Biochemist: An exposed phenylalanine sits on a helix of our target, a putative oxidoreductase from Actinomycetes, and the starting nanobody lies against it.

Target: MATSVELLGPIREVGLPEGRIRYHERGEGPPIVFVHGIIANADVWRHIVPALAQRYRCITPDWPLGEHVLPMRVGTDFSLFGLADLVDRMLAALVLNEVTMVGNDTGGAICQAVAALHPKRLARLVLTPCEAFDNFLPLPIKHLQMFGRTPAGLMGASR

Starting nanobody: QVQLVETGGGLVQAGGSLRLSCAASGNISSFNFVGWYRQAPGKQRELVAAILRSGETGYADSVQGRFTISRDNAKNAVYLQMNSLTPEDTAVYFCNALLVVEIIEGRFYNYWGQGTQVTVSS

The two are predicted to dock like this:
């Protein structure tokens, strides 16, 4: 059985005003930040990150949505808008730009809120259903692999 | 070209109510996320309410329980019902709509209305 570190890369942490966020990082290239749904963690991405990490810098945080290990500071805003602000703060702390955000279910809602509130660091959104990841690469993720090989894919950002 | 038009702003006494409307030139139900933002003089613009295509809604803490966002597909509009208004709700209110262009490219576009003034007197 491959471990989360073997599939998603080494564990890292970043300190934010809301608390510390644990994340995996694997690969080099244009950044992809993954947003899992409620009652989940970074491990939901274990079947797709190894392929994408061949061409992308894949960042898979454990967002504070129920299965995160590191507690958030008391008073943290866990509303949709508060979580969108948290995501943007992490992007800023890691100095990320031209980010592709990938989200499923509640994570997809958060990604949309980030794009509405904080579009500046984002290039693309990929909104996927969660069960599509277990057996094969979902269609939107396959298109990310294609875009990573062409300048048009990298330059397809909107604001 | 999508156009958004806000109506329903105006002057109201504290404790009163207003209903803002956001009409779109295209089909409002096609947007992934429709939000109401406000900007008071000297302050940054803030998102106060949003409704997703799924019907899921979100609110800022400052308006939770007083404001209600809704979508009426028959009238092709998104509404913001604002109750129990206070002078701190005074701002220009903007409608925003996010379109995520199909999964192939992942492009997204934000569209903005011109804004409507809401003034709450004490």
């Amino acid at each position: 059985m491959a471990t989360s570190v073997e599939l998603l890369g080494p564990i890292r942490e970043v300190g934010l005003p809301e608390g510390r966020i644990r994340y995996h990082e694997r690969g080099e290239g244009p950044p992809i930040v993954f947003v899992h749904g409620i009652i989940a963690n970074a491990d939901v991405w274990r079947h797709i990150v190894p392929a994408l990490a061949q061409r992308y810098r894949c960042i898979t945080p454990d967002w504070p949505l129920g299965e995160h290990v590191l507690p958030m500071r008391v008073g943290t805003d866990f509303s949709l808008f508060g979580l969108a602000d948290l995501v943007d703060r992490m992007l800023a702390a890691l100095v990320l730009n031209e980010v592709t955000m990938v989200g499923n279910d509640t994570g997809g809602a958060i990604c949309q809120a980030v794009a509405a509130l904080h579009p500046k660091r984002l290039a693309r959104l990929v909104l996927t259903p969660c069960e599509a990841f277990d057996n094969f690469l979902p269609l939107p993720i396959k298109h990310l692999q294609m875009f990573g090989r062409t300048p048009a894919g990298l330059m397809g950002a909107s604001r | 070209q999508v156009q958004l038009v806000e109506t329903g702003g105006g002057l109201v006494q504290a404790g009163g109510s207003l209903r803002l409307s956001c009409a779109a030139s295209g089909n409002i139900s096609s947007f992934n996320f429709v939000g109401w933002y406000r900007q008071a003089p000297g302050k940054q613009r803030e998102l106060v309410a949003a409704i997703l295509r799924s019907g899921e809604t979100g609110y800022a803490d400052s308006v939770q329980g007083r404001f209600t966002i809704s979508r009426d597909n028959a009238k092709n509009a998104v509404y913001l019902q604002m109750n129990s208004l206070t002078p701190e709700d005074t701002a220009v209110y903007f409608c925003n709509a996010l379109l995520v262009v199909e999964i192939i490219e992942g492009r997204f576009y934000n569209y903005w209305g011109q804004g409507t003034q809401v003034t709450v007197s004490s």

Structural biologist: That is the target's Phe81. The site also takes in the helix carrying Ala109 to Leu117 and the strand from Arg124 to Leu127. Numbering is sequential along each chain, without an antibody scheme. Every structure and change in binding here is computed, not measured.

Biochemist: What does Gly106Thr do, in the nanobody's CDR3 loop?

Structural biologist: Gly106 makes a backbone-to-backbone hydrogen bond with the target's Leu125. With threonine, predicted binding is much weaker, and no reliable pose emerges. A branched side chain probably crowds this close approach to the strand.

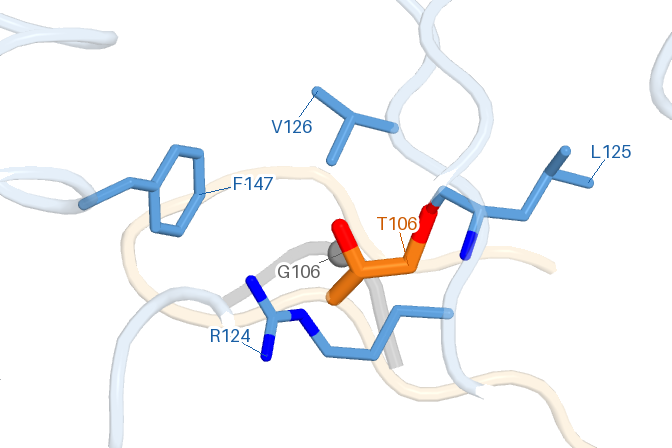
Gly106Thr near Arg124, Leu125 and Val126, with the old side chain in gray, the new in orange and target residues in blue. In every panel, a dashed line is a polar contact in that particular model; the text goes by what most predictions agree on, which may be fewer bonds.

Biochemist: And Gly58Asp + Val100Leu?

Structural biologist: Gly58, in CDR2, grazes the target's Phe81, while Val100, in CDR3, rests on its Leu125. The pair comes out far behind in the prediction, with its placement uncertain. Charge beside an aromatic ring could be responsible, as could leucine's different shape.

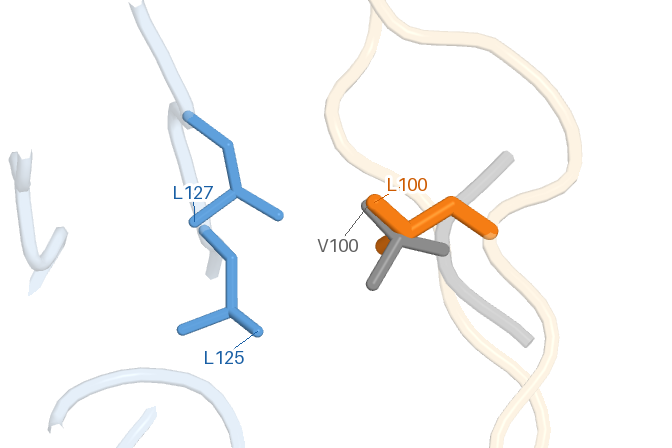
Val100Leu, overlaid on the lead's pose, beside target Leu125 and Leu127.

Biochemist: What about Phe33Ser + Tyr59Val + Ile104Asp?

Structural biologist: Phe33, in CDR1, covers the target's Gln112, Ala113 and Ala116. Tyr59 only brushes Phe81, and Ile104 leans on His143. Predicted binding is far weaker, with no dependable pose. Losing the ring over the helix is a plausible cause, though the substitutions cannot be separated.

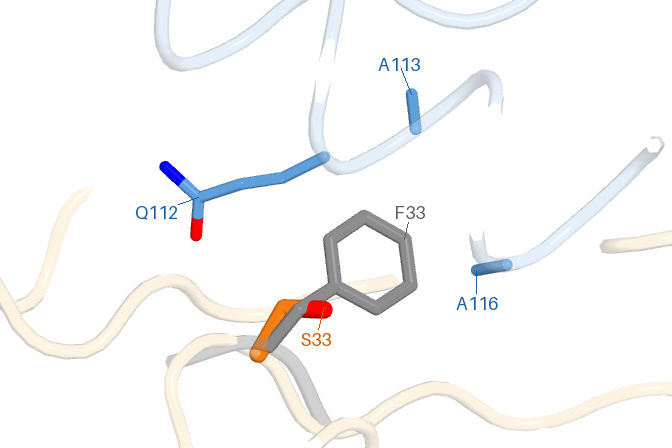
Phe33Ser, overlaid on the lead's pose, facing target Gln112, Ala113 and Ala116.

Biochemist: How does Gly58Asp + Val100Phe fare?

Structural biologist: Again this replaces the glycine near the target's Phe81 and the valine on its Leu125. It falls far behind in the prediction and finds no convincing position. The aspartate is common to both pairs, which makes it a suspect without clearing either replacement for Val100.

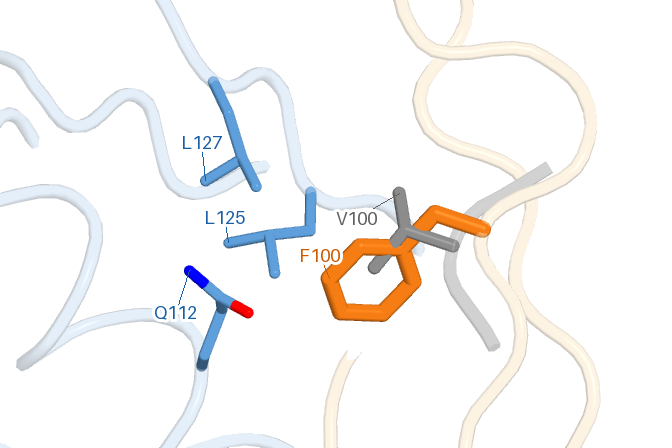
Val100Phe near target Gln112, Leu125 and Leu127.

Biochemist: What happens with Gly106Val + Phe108His?

Structural biologist: Gly106 holds the backbone bond to the strand, and Phe108 nestles among the target's Ala115, Pro119, Leu122, Ala123, Arg124 and Leu125. Predicted binding is much weaker, and the complex is poorly defined. Valine may crowd the strand as threonine seems to, while histidine brings polarity into a largely greasy hollow.

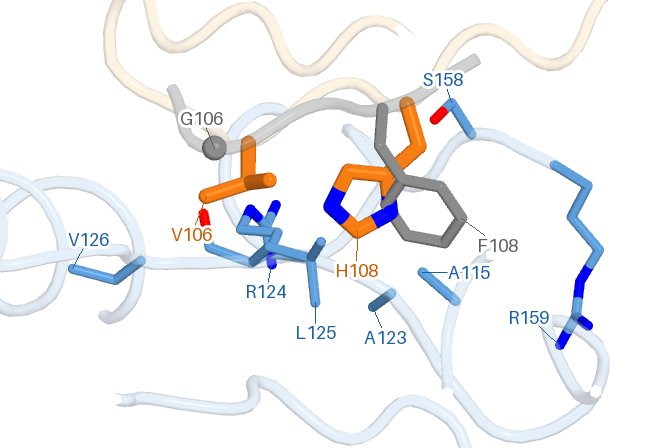
Gly106Val + Phe108His, overlaid on the lead's pose, near target Ala115 and Ala123 to Val126.

Biochemist: And Ala50Asp alone?

Structural biologist: Ala50, in CDR2, sits against the target's Phe81. This candidate comes out far behind in the prediction, lacking a trustworthy pose. Burying a carboxylate against that ring would probably strip away its water with nothing to compensate.

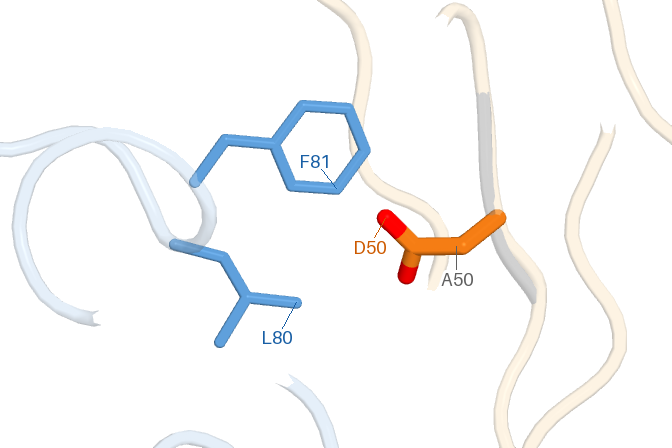
Ala50Asp, overlaid on the lead's pose, beside target Leu80 and Phe81.

Biochemist: What does Ile104Val change?

Structural biologist: Ile104 touches the target's His143. Predicted binding is about the same, so the starting design remains the current lead. The shorter valine keeps no steady contact, suggesting that this one contributes little.

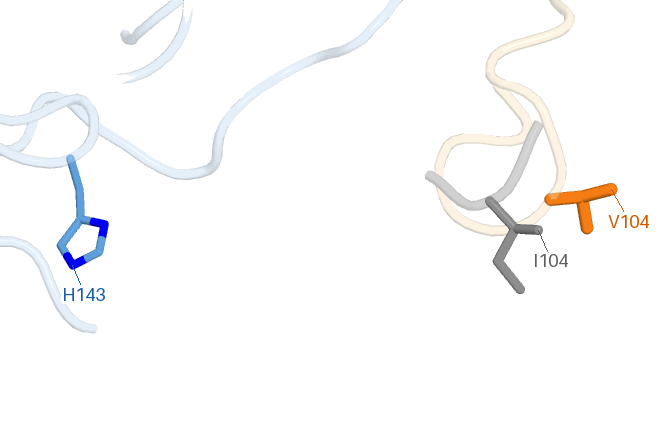
Ile104Val near target His143.

Biochemist: How about Glu105Asp + Phe108His + Tyr109Phe?

Structural biologist: Glu105 skims the target's Arg124, Phe108 fills the hollow between helix and strand, and the nanobody's Tyr109 has no lasting contact. Predicted binding is far weaker, and the pose is unresolved. The recurring histidine is my suspect, but it never appears alone.

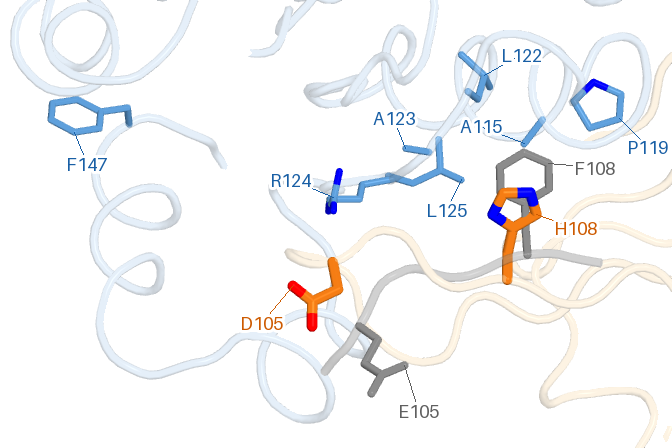
Glu105Asp + Phe108His near target Ala115, Pro119 and Leu122 to Leu125.

Biochemist: And Tyr59Leu + Arg107Gln + Phe108Leu?

Structural biologist: Tyr59 lies at the edge of the target's Phe81, Arg107 touches nothing consistently, and Phe108 occupies that same hollow. The prediction puts this far behind, with no settled placement. Leucine is still greasy, so the hollow may need a ring's size and flatness, although the other substitutions could contribute.

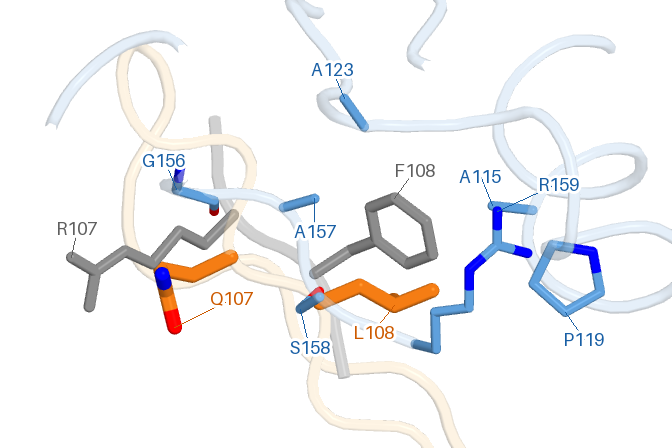
Arg107Gln + Phe108Leu, overlaid on the lead's pose, near target Ala115, Pro119 and Ala123.

Biochemist: What does Gly58Phe do?

Structural biologist: The glycine has only glancing contact with the target's Phe81. This candidate comes out roughly level in the prediction, and the current lead stays. The new ring meets the target's Leu80 and Phe81, the pose shifts, and framework Tyr37 gains contact with Leu117. Bulk seems tolerated here, though the contacts don't explain why it brings no gain.

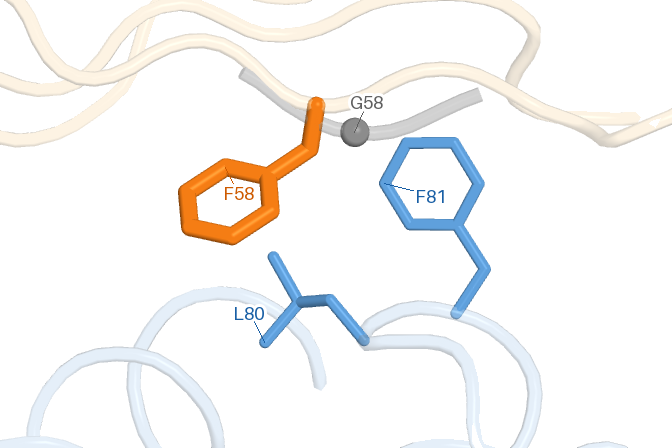
Gly58Phe beside target Leu80 and Phe81.

Biochemist: What about Leu52Trp?

Structural biologist: Leu52, in CDR2, rests on the target's Ala109. Predicted binding is stronger, making this the current lead. The pose shifts, and tryptophan spans the target's Leu80, Ala109 and Gln112 while hydrogen bonding to the Ala109 backbone. The indole likely suits this spot because it combines a broad nonpolar face with a hydrogen bond donor.

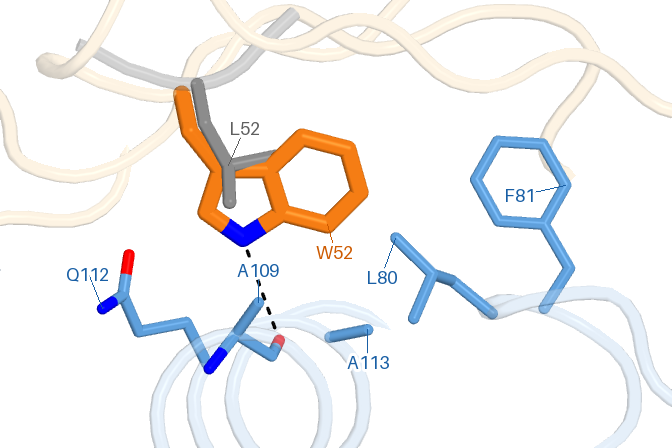
Leu52Trp among target Leu80, Phe81, Ala109, Gln112 and Ala113.

Biochemist: With Trp52 in place, how does Gly58Ser fare?

Structural biologist: Gly58 still just grazes the target's Phe81. With serine, predicted binding is much weaker, and no pose can be trusted. Phenylalanine fits on the earlier design, so size is an unlikely explanation. A polar group beside this oily patch is the likelier problem, consistent with the aspartate candidates.

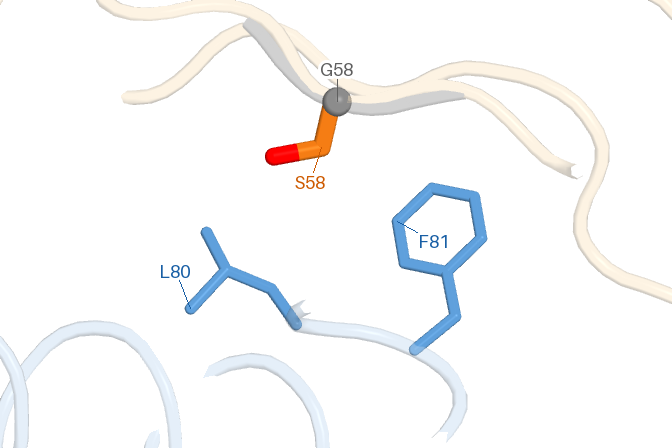
Gly58Ser, overlaid on the lead's pose, beside target Leu80 and Phe81.

Biochemist: And Glu56Met + Ile103Val?

Structural biologist: Glu56, in CDR2, brushes the target's Leu80, and Ile103 has no steady contact in the current lead. The pair comes out ahead in the prediction, and both are carried forward. Met56 settles against Leu80, while Val103 stays free. Trading charge for a nonpolar chain beside leucine could explain the gain, but neither substitution is assessed alone.

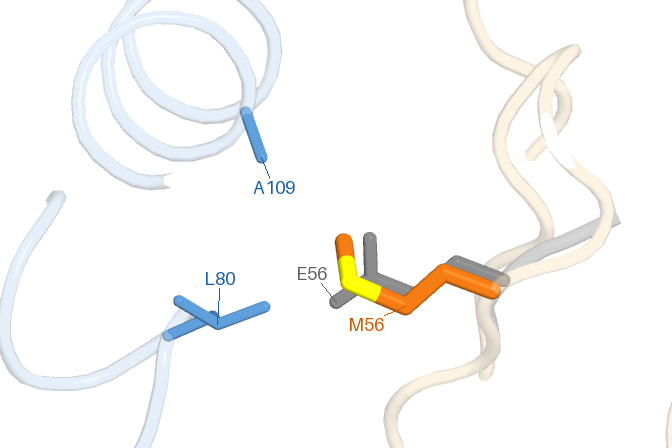
Glu56Met near target Leu80 and Ala109.

Biochemist: What happens with Trp52Leu + Val100Tyr + Glu105Gln?

Structural biologist: Trp52 holds its patch around the target's Ala109. Val100 now touches Leu125 and Leu127, and Glu105 forms a salt bridge with Arg124 and lies against His143. Predicted binding is far weaker, leaving the pose in doubt. The candidate gives up both the indole and the charge pair, and tyrosine may be too bulky for the strand, so the causes could add up.

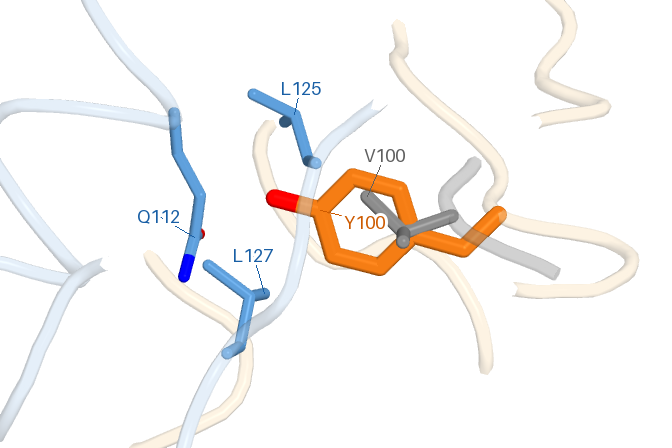
Val100Tyr, overlaid on the lead's pose, near target Gln112, Leu125 and Leu127.

Biochemist: And Gly58Ala + Val100Ile + Asn110Ile?

Structural biologist: Gly58 skims the target's Phe81, Val100 lies on Leu125 and Leu127, and Asn110, in CDR3, hydrogen bonds to the Ala115 backbone. Together they come out ahead in the prediction and become the current lead. Ala58 presses against Phe81, Ile100 keeps both leucines, and Ile110 only grazes Ala115 and Ala116, without the hydrogen bond.

Elsewhere, the nanobody's Ala60 gains contact with Phe81 and its Leu98 with Leu125. Its Asn96 replaces Tyr37 in bonding to the Ala116 backbone, and its Phe108 loses Pro119. Small nonpolar additions may tighten the fit, but no one substitution can take the credit.

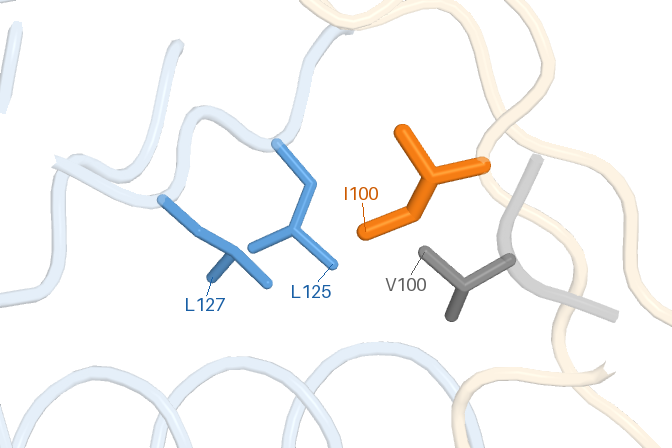
Val100Ile against target Leu125 and Leu127.

Biochemist: Which design is best overall?

Structural biologist: That one, carrying Leu52Trp + Glu56Met + Gly58Ala + Val100Ile + Ile103Val + Asn110Ile. Its predicted binding is much stronger than the starting design's, and its interface is modelled with confidence.

Final nanobody: QVQLVETGGGLVQAGGSLRLSCAASGNISSFNFVGWYRQAPGKQRELVAAIWRSGMTAYADSVQGRFTISRDNAKNAVYLQMNSLTPEDTAVYFCNALLIVEVIEGRFYIYWGQGTQVTVSS

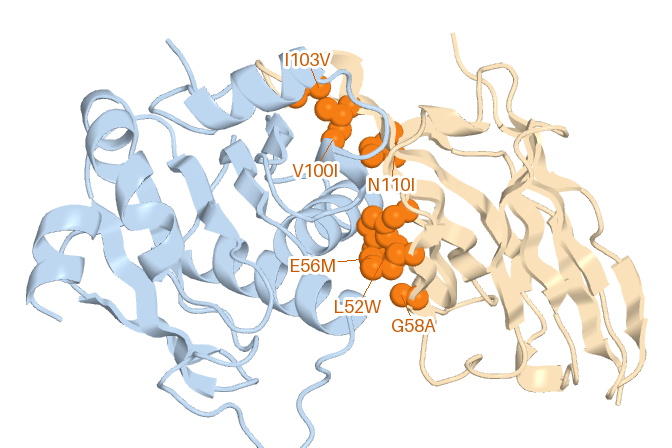
The final complex, with the target in pale blue, the nanobody in pale orange and side chains that differ from the start as orange spheres.

Biochemist: So what does this target want from a binder?

Structural biologist: The predictions favor a nonpolar surround for the target's Phe81, supplied by the nanobody's Leu47, Ala50, Ala58 and Ala60. Along the neighboring helix they favor Trp52, the clearest single gain, with Phe33 and Leu98 covering the surface and Asn96 bonding to the backbone. At the strand, the best design keeps Gly106 for backbone pairing, Phe108 in the hollow, and a beta-branched residue at 100 over the target's Leu125 and Leu127.

They argue against polar or charged side chains at binder positions 50 and 58, and against branching at 106. Replacing Phe33 or Phe108, or putting leucine or an aromatic ring at 100, also looks risky, although that evidence comes only from combined substitutions.